Designing a minibinder for a bacterial ester cyclase

How does a small helical protein cover a surface that is partly greasy and partly charged? This site on a bacterial ester cyclase consists mostly of beta strands, where leucine, valine, isoleucine and methionine lie among acidic and basic side chains. A binder has to shield the nonpolar groups from water without burying charges that lack a partner.

The target sequence is: MSEANKRTLLTLNKVVWNTGDVSRIGDFIHEDFIADYRPQGSLHQGLEDARKMVRGAHETFQDFHEEMHDVLAEGDRVVAHFTISGRQVGDWGAVSPTGKLLRYEEMAIFHFKDGKIVYQRGLVDNLRALYQRGSDAPETNPPSPRTNPEITRLQQSL

The starting binder, 65 residues long, is: MSDFDDEEERARRFERLLRLAIRFMRKKDSMSDEQLHRAFALFQELLDGGDFDPELLDEFEDVLS

Modelled complex:
């Protein structure tokens, strides 16, 4: 159960988030889905909002990519640590396009129902991202987080 | 306290939570089931609150000690 939930999350990441292809999103995300990033971000509800999140990411960022570093599962919950990267070519909230490379981390918790993601909430390091929008060189960035070798093996088995 | 000072304080709490959450992921394999459950619960509560309550941050750090 916990291992299946990790695989579902990693497959969603590979097949939907990192491709921008939302056609299979209902294979991974429950119809009662909620992503709640308030007050710093937005509330998203249902499959159509989940599709908009993915499309929005790829519209905002050229070469959008999420690199999964680690995933921890307990019962029906999963916590994931990952890095988001891309060149800002679209509006990012109220921030007009800068054309600059952004790279920032997220820690997110996911709840599962019927083998699909029904809830997520994340901690996004957008202060570092804002800091970098004025620079093409990530001189103030911390080193990239290490990826747990177990995640690499799981991703290769997908 | 000005809006800018509040934003700076919130940013510091956010950065602390991020560092603690990364520590949580690194220590998960050495934690008991009770510690893991409590760490999950505290992380969820910190995210739900949105103000990154320093007392909850202290509790989260204690679980990870």
């Amino acid at each position: 159960m916990s291992e299946a939930n990790k695989r579902t999350l990693l497959t969603l990441n590979k097949v939907v988030w990192n491709t921008g292809d939302v056609s299979r999103i209902g294979d991974f995300i429950h119809e009662d889905f909620i992503a709640d990033y308030r007050p710093q971000g937005s509330l998203h509800q249902g499959l159509e909002d989940a599709r908009k999140m993915v499309r929005g990411a790829h519209e905002t960022f050229q070469d959008f990519h999420e690199e999964m570093h680690d995933v921890l599962a307990e019962g029906d919950r999963v916590v994931a640590h990952f890095t988001i990267s891309g060149r800002q070519v679209g509006d990012w909230g109220a921030v007009s396009p800068t054309g600059k490379l952004l790279r920032y981390e997220e820690m997110a918790i996911f709840h599962f129902k019927d083998g699909k993601i029904v809830y997520q909430r994340g901690l996004v390091d957008n202060l570092r991202a804002l800091y970098q929008r004025g620079s093409d060189a990530p001189e103030t960035n911390p080193p990239s987080p290490r990826t747990n070798p177990e995640i690499t093996r799981l991703q290769q088995s997908l | 306290m000005s809006d800018f000072d509040d934003e700076e304080e919130r940013a510091r709490r956010f950065e602390r939570l991020l560092r603690l959450a990364i520590r949580f992921m690194r220590k998960k394999d050495s934690m008991s089931d009770e510690q893991l459950h409590r760490a999950f619960a505290l992380f969820q509560e910190l995210l739900d609150g949105g103000d990154f309550d320093p007392e909850l941050l202290d509790e989260f750090e204690d679980v990870l000690s």

The binder presents two helices. On the first, Phe14, Leu17 and Leu18 gather around target Leu123, Ala21 and Met25 meet target Met107, Phe24 rests on target Leu72, and Lys28 pairs with target Asp70. On the second, Phe40 and Phe43 cover target Val79, Gln44 hydrogen bonds to target His111 and Tyr119, and Leu47 and Asp48 engage target Arg121.

All structures and binding outcomes here are computer predictions, not measurements. Each candidate is made from the best design so far and compared with it, and its substitutions carry forward only if it takes that place.

What does F40E/L47Y do to the starting design? It is predicted to diminish binding. Binder Phe40 originally lies across target Leu72, Glu74, Arg77 and Val79, while Leu47 rests on target Arg121 and Leu123. The candidate cannot be placed reliably, so a clash of charge or size is only conjecture.

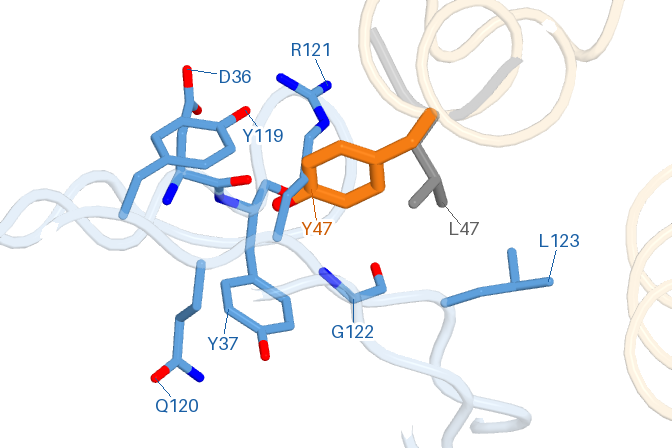
L47Y, laid onto the earlier design's pose near target Arg121 and Leu123, with the old side chain gray, the new one orange and target residues blue. The close-ups each come from a single predicted structure, whose polar contacts are dashed; the text counts only contacts that most of the models share.

How does L17I/D33N fare? Predicted binding is essentially unchanged, and the starting design stays. Binder Leu17 sits against target Leu123, and Asp33 only grazes target Glu74. Both substitutions preserve size, but the candidate's pose is too uncertain to show whether those contacts survive.

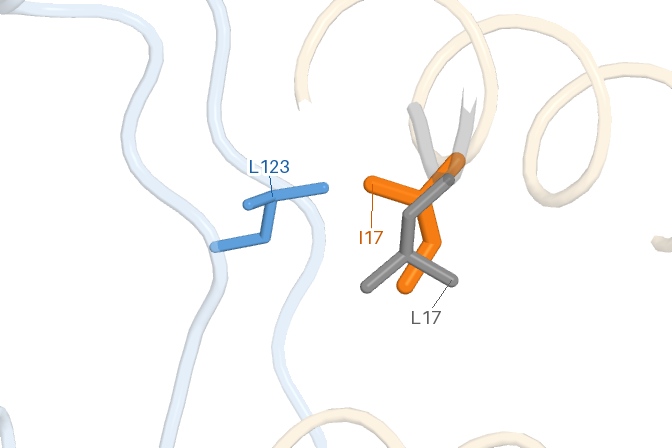
L17I beside target Leu123.

What about L18K/I22A, on the first helix? This pair is predicted to boost binding greatly, giving a new best design so far. Binder Leu18 lies against target Leu123 and Asp125, whereas Lys18 forms a salt bridge with Asp125, offering that acid a charged partner. Ala22 gives up the isoleucine's faint contacts with target His81, Glu105 and Met107. The bridge is a plausible contributor, though the smaller residue at 22 may also matter.

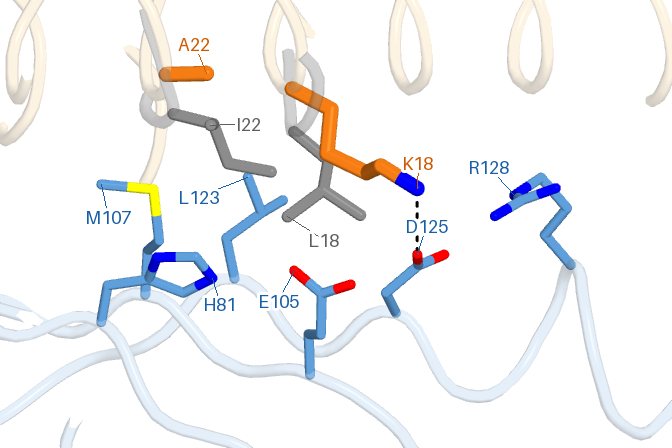
L18K/I22A with target His81, Glu105, Met107, Leu123 and Asp125.

Does A41G/F52V make a difference? It is predicted to diminish binding sharply. Binder Phe52, in a loop, leans on target Leu123, and the shorter valine loses that contact. Gly41 brushes target Arg77, but glycine may loosen the helix. The hydrogen bond from binder Asp48 to target Tyr119 also disappears.

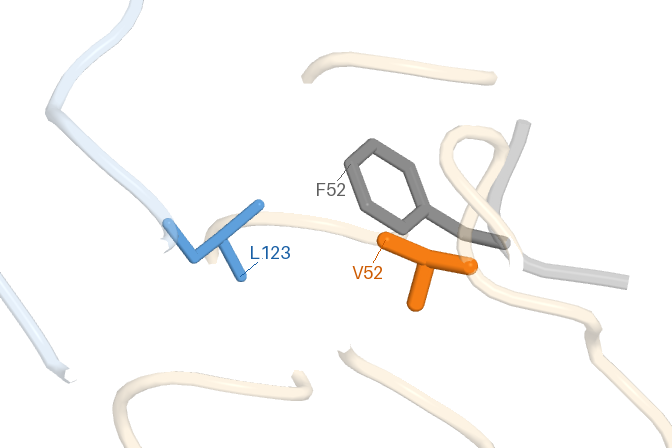
F52V near target Leu123.

What follows from F4P/H37K? The prediction is diminished binding. Binder position 4 has no lasting target contact before or after. On the second helix, Lys37 still touches target Glu74 but lacks the histidine's hydrogen bond to it, and binder Leu47 loses its backbone hydrogen bond to target Arg121. Placing opposite charges close together does not guarantee a salt bridge.

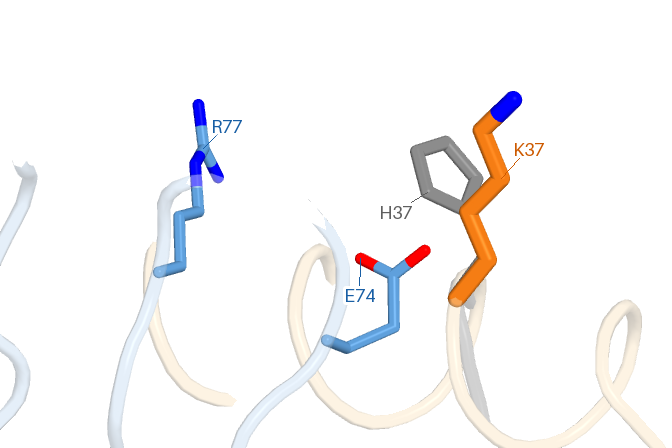
H37K with target Glu74 and Arg77.

And R10H/L36R? This candidate is also predicted to diminish binding. Binder position 10 only skims target Gln40 with either side chain. Binder Leu36 contacts target Leu72 and Glu74, while Arg36 keeps only Leu72. Neighboring residues both gain and lose packing, so the contacts offer no clear explanation.

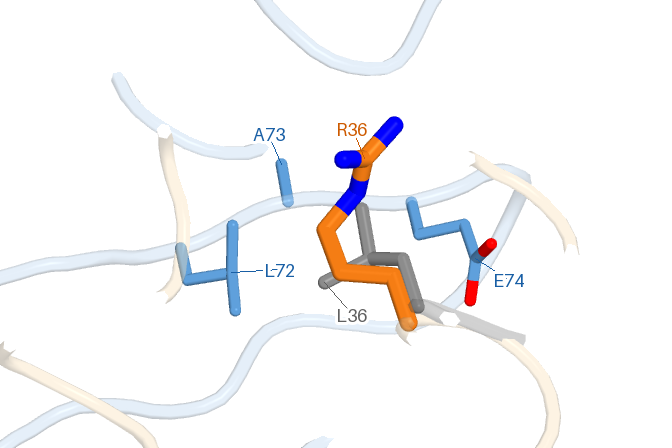
L36R beside target Leu72, Ala73 and Glu74.

What happens with L47W/D48E? Binding is predicted to diminish greatly. Binder Leu47 holds target Arg121 through packing and a backbone hydrogen bond, while Asp48 forms a salt bridge with that arginine and a hydrogen bond with target Tyr119. Larger side chains may not fit this arrangement, but there is no dependable pose to check.

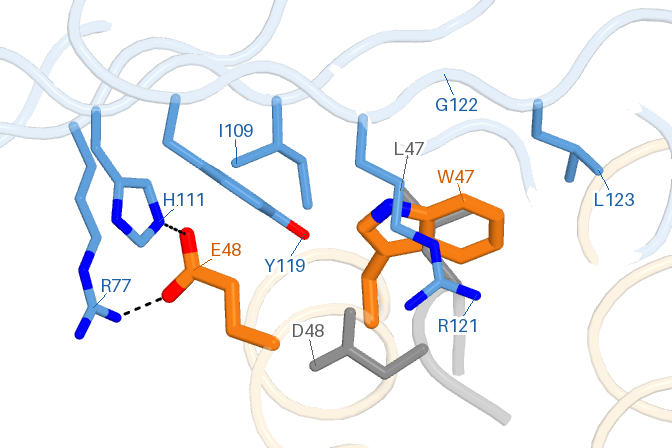
L47W/D48E with target Tyr119, Arg121 and Leu123.

How does R10Y/M25L compare? It is predicted to boost binding, and both substitutions carry forward. Binder Tyr10 hydrogen bonds to target Gln40, which the arginine scarcely reaches. Leu25 keeps the methionine's contact with target Met107 and trades target Asp70 and Leu72 for His81. Binder Lys28 also gains a hydrogen bond to the backbone of target Val71. Either substitution could be responsible.

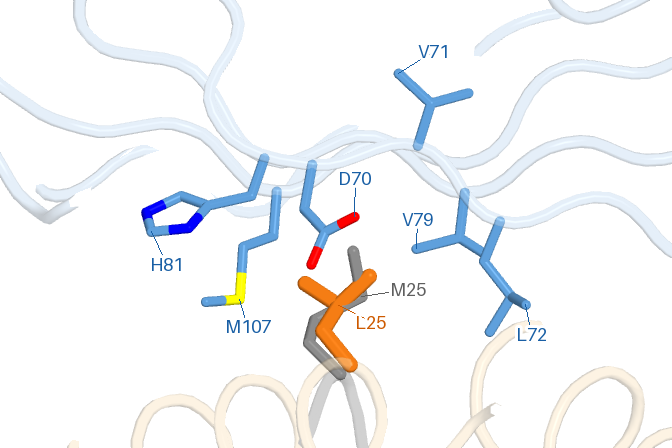
M25L among target Asp70, Leu72, His81 and Met107.

What is the effect of L47I/D48P? The pair is predicted to diminish binding substantially. Binder Ile47 and Pro48 both still touch target Arg121, but the backbone hydrogen bond and salt bridge to it are gone, as is the bond to target Tyr119. Proline may also distort the helix, and the contacts gained elsewhere apparently fail to compensate.

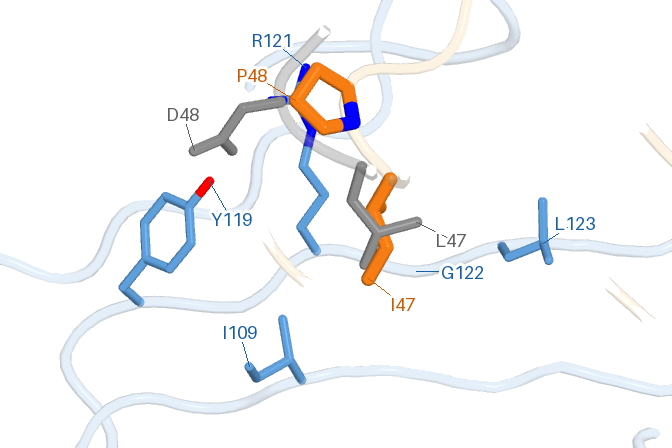
L47I/D48P with target Ile109, Tyr119, Arg121 and Gly122.

Where does A22P/F24H lead? It leads to greatly diminished predicted binding. Binder Pro22 reaches target Asp70, Val79, Ala80 and His81, but His24 loses the phenylalanine's hold on target Leu72 and Val79. Lost nonpolar cover and a proline within the first helix could each outweigh the added contacts.

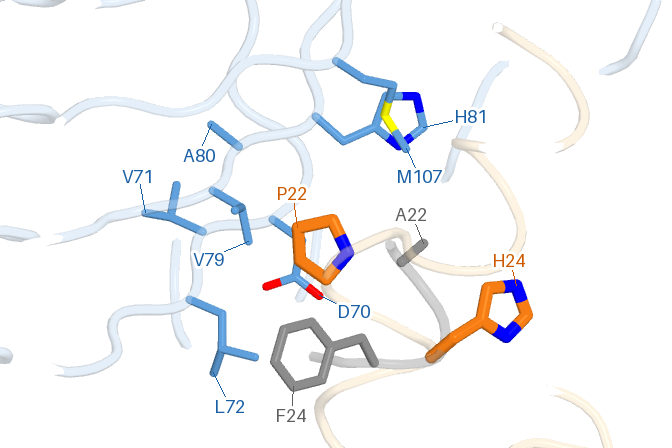
A22P/F24H, with the old binder laid onto the new pose, near target Asp70, Leu72, Val79 and His81.

What does F40L/L47D bring? It is predicted to diminish binding severely. Binder Phe40 spans target residues from Leu72 to Glu74 and Arg77 to Val79, and Leu47 covers target Leu123. Aspartate seems ill suited to that nonpolar neighbor, though without a trustworthy pose the new contacts are unknown.

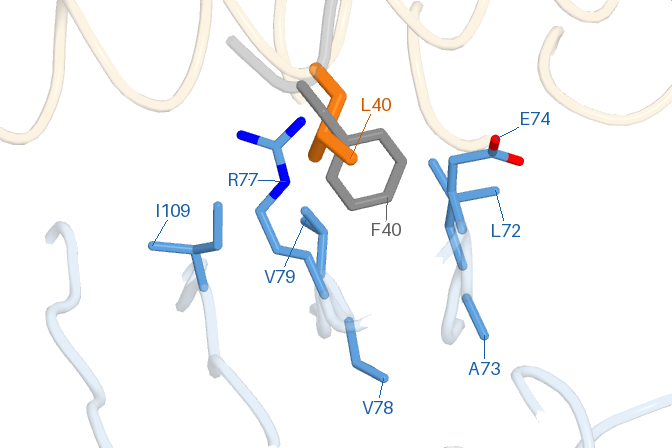
F40L with target Leu72, Glu74, Arg77 and Val79.

How about K18M/D48Y? Predicted binding diminishes steeply. Binder Met18 nestles against target Met107, Leu123 and Asp125, and Tyr48 hydrogen bonds to target His111 while touching Tyr119. However, the salt bridges to target Asp125 and Arg121 both vanish, suggesting that this extra packing is a poor exchange for them.

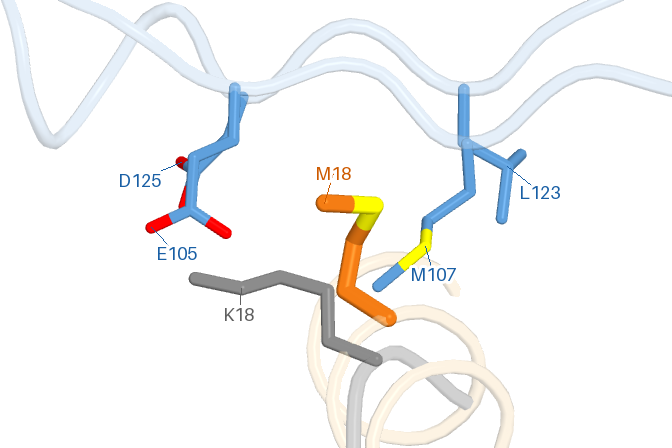
K18M among target Glu105, Met107, Leu123 and Asp125.

What comes of Q44L/D48Y? It too is predicted to diminish binding greatly. Leucine cannot reproduce the side-chain hydrogen bond from binder Gln44 to target His111, and tyrosine lacks the charge that pairs binder Asp48 with target Arg121. This reasoning rests on the old contacts, because the candidate's placement is uncertain.

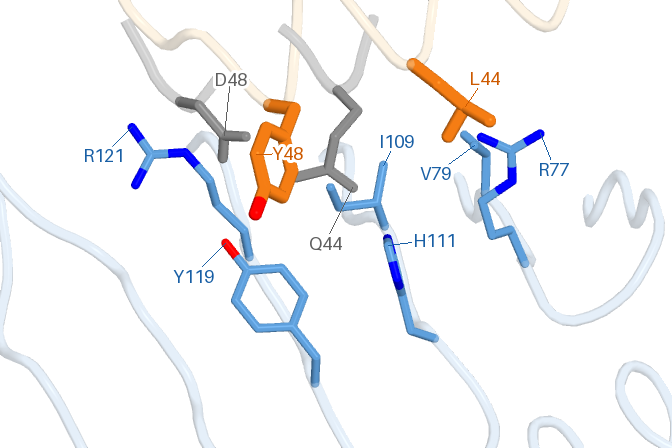
Q44L/D48Y with target Ile109, His111, Tyr119 and Arg121.

How does the design respond to K18E/A22V? Binding is predicted to diminish by a wide margin. Binder Val22, like the alanine, hardly meets target Met107. Glu18 loses the lysine's salt bridge and only grazes target Leu123 and Asp125. The loss may reflect an acid facing an acid, with nothing gained at position 22 to offset it.

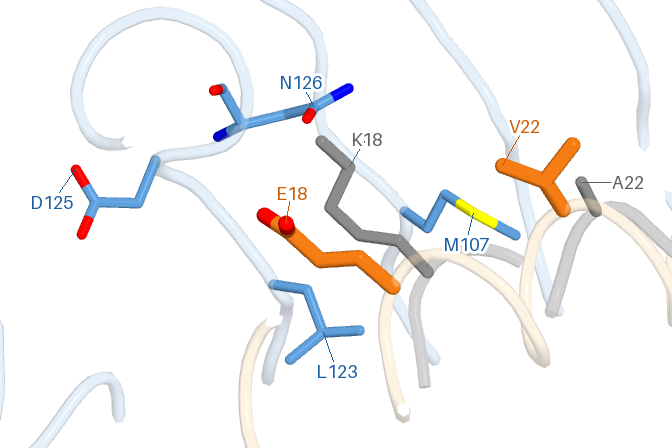
K18E/A22V near target Met107, Leu123 and Asp125.

What might F40H/Q44E do? It is predicted to diminish binding strongly. Binder Glu44 keeps the contacts with target Ile109 and His111 and even adds a salt bridge to target Arg77. His40, however, loses the phenylalanine's contacts with target Ala73 and Val78, and binder Phe43 leaves target Ile109. Burying more polar groups beside target Val79 and Ile109 may cost more than the bridge returns.

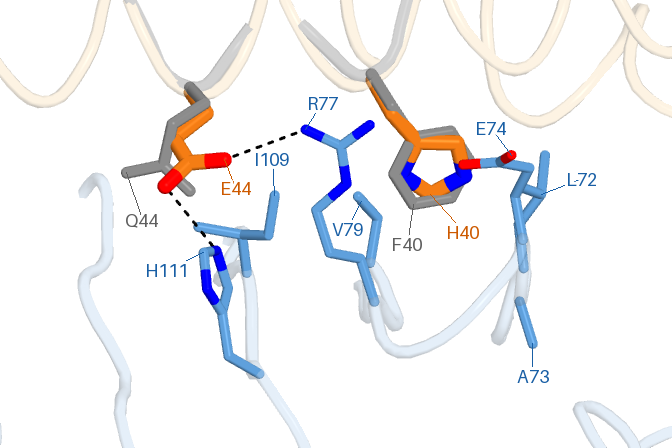
F40H/Q44E with target Arg77, Val79, Ile109 and His111.

And what of F43Y/D48Y? The candidate is predicted to diminish binding markedly. Binder Phe43 covers target Val79, Met107 and Ile109, a nonpolar patch where a hydroxyl might go unpaired, and replacing Asp48 again removes the countercharge to target Arg121. No reliable pose emerges to distinguish these possibilities.

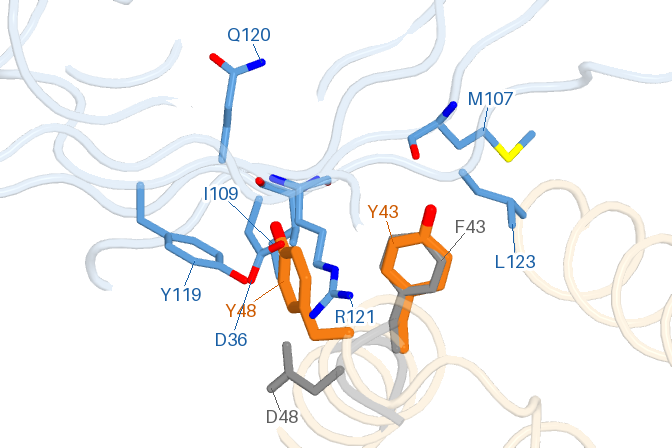
F43Y/D48Y, laid onto the earlier design's pose, with target Met107, Ile109, Tyr119 and Arg121.

What happens with F40V/A41D? The pair is predicted to boost binding, and this candidate becomes the best design so far. Binder Val40 covers less than the phenylalanine but retains target Glu74, Arg77 and Val79. Asp41 forms a salt bridge with target Arg77, where alanine has no steady contact. Binder His37 also bonds to that arginine, and Lys18 gains a bridge to target Glu105. These polar gains may outweigh the lost packing, though neither substitution is tested alone.

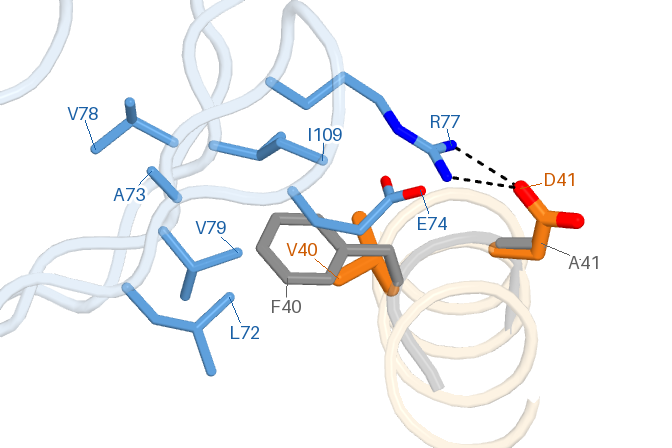
F40V/A41D with target Leu72, Glu74, Arg77 and Val79.

How does L25I/D48L turn out? It is predicted to diminish binding. Binder Ile25 stays on target Asp70 and exchanges target His81 for Leu72 and Met107. Leu48 merely brushes target Tyr119 and Arg121, forfeiting the aspartate's salt bridge, and binder Lys18 loses its bridge to target Glu105. The missing charge pairs are a likely cause.

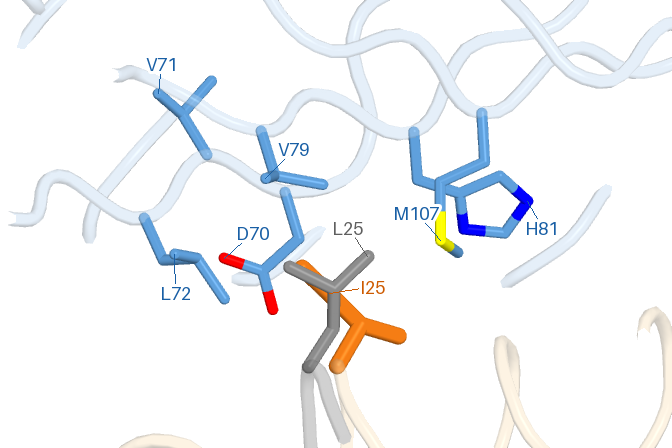
L25I among target Asp70, Leu72, His81 and Met107.

What does K18D/A22M change? Predicted binding stays about level, so the pair is not kept. Binder Asp18 loses the lysine's bridges to target Glu105 and Asp125, but also removes a positive charge from beside target Arg128. Met22 settles against target His81 and Met107, and binder Leu25 regains target Met107. That packing may offset the lost bridges, and it shows that lysine is not indispensable in these predictions.

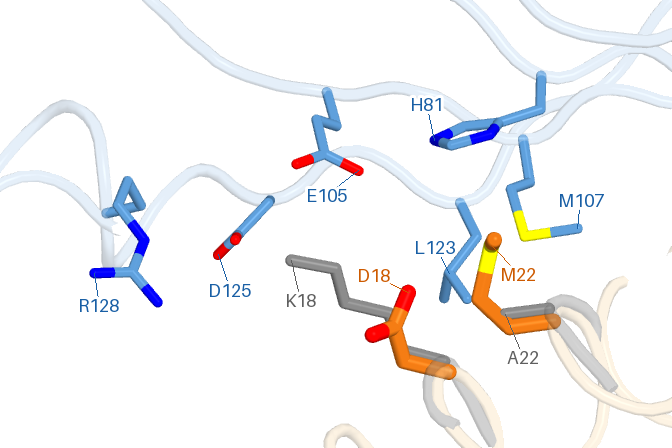
K18D/A22M with target His81, Glu105, Met107, Asp125 and Arg128.

The best design overall carries R10Y/L18K/I22A/M25L/F40V/A41D, which together are predicted to boost binding greatly over the start, with a confidently modelled interface. Its sequence is: MSDFDDEEEYARRFERLKRLAARFLRKKDSMSDEQLHRAVDLFQELLDGGDFDPELLDEFEDVLS

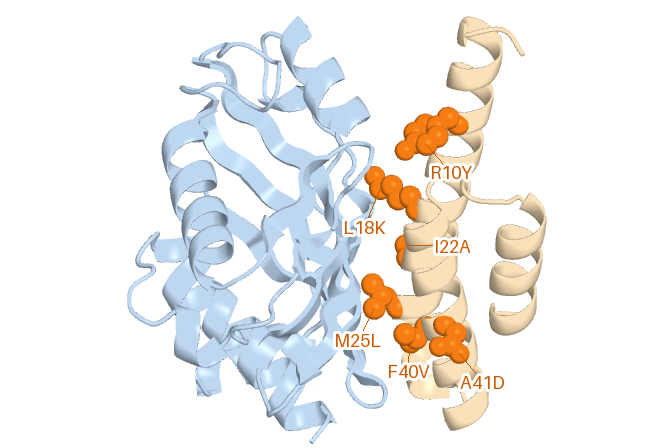
The whole final complex, with the target pale blue, the binder pale orange and the side chains that differ from the start as orange spheres.

So what does this target want from a binder? The predictions favor a nonpolar core, with binder Phe14, Leu17, Leu47 and Phe52 around target Leu123, Ala21 and Phe43 on target Met107, Phe24 on target Leu72, and Leu25 against target His81. Binder position 40 appears to suit a nonpolar side chain, and valine is large enough when Asp41 accompanies it.

Around that core they favor matched charges: binder Lys18 with target Glu105 and Asp125, Lys28 with target Asp70, Asp41 with target Arg77, and Asp48 with target Arg121, supported by hydrogen bonds from binder His37 and Gln44. They disfavor every candidate that replaces binder Gln44, Leu47 or Asp48, or puts proline or glycine in a helix, and they tolerate losing Lys18 only alongside Met22. Because the substitutions come in pairs, these preferences for individual positions remain inferences.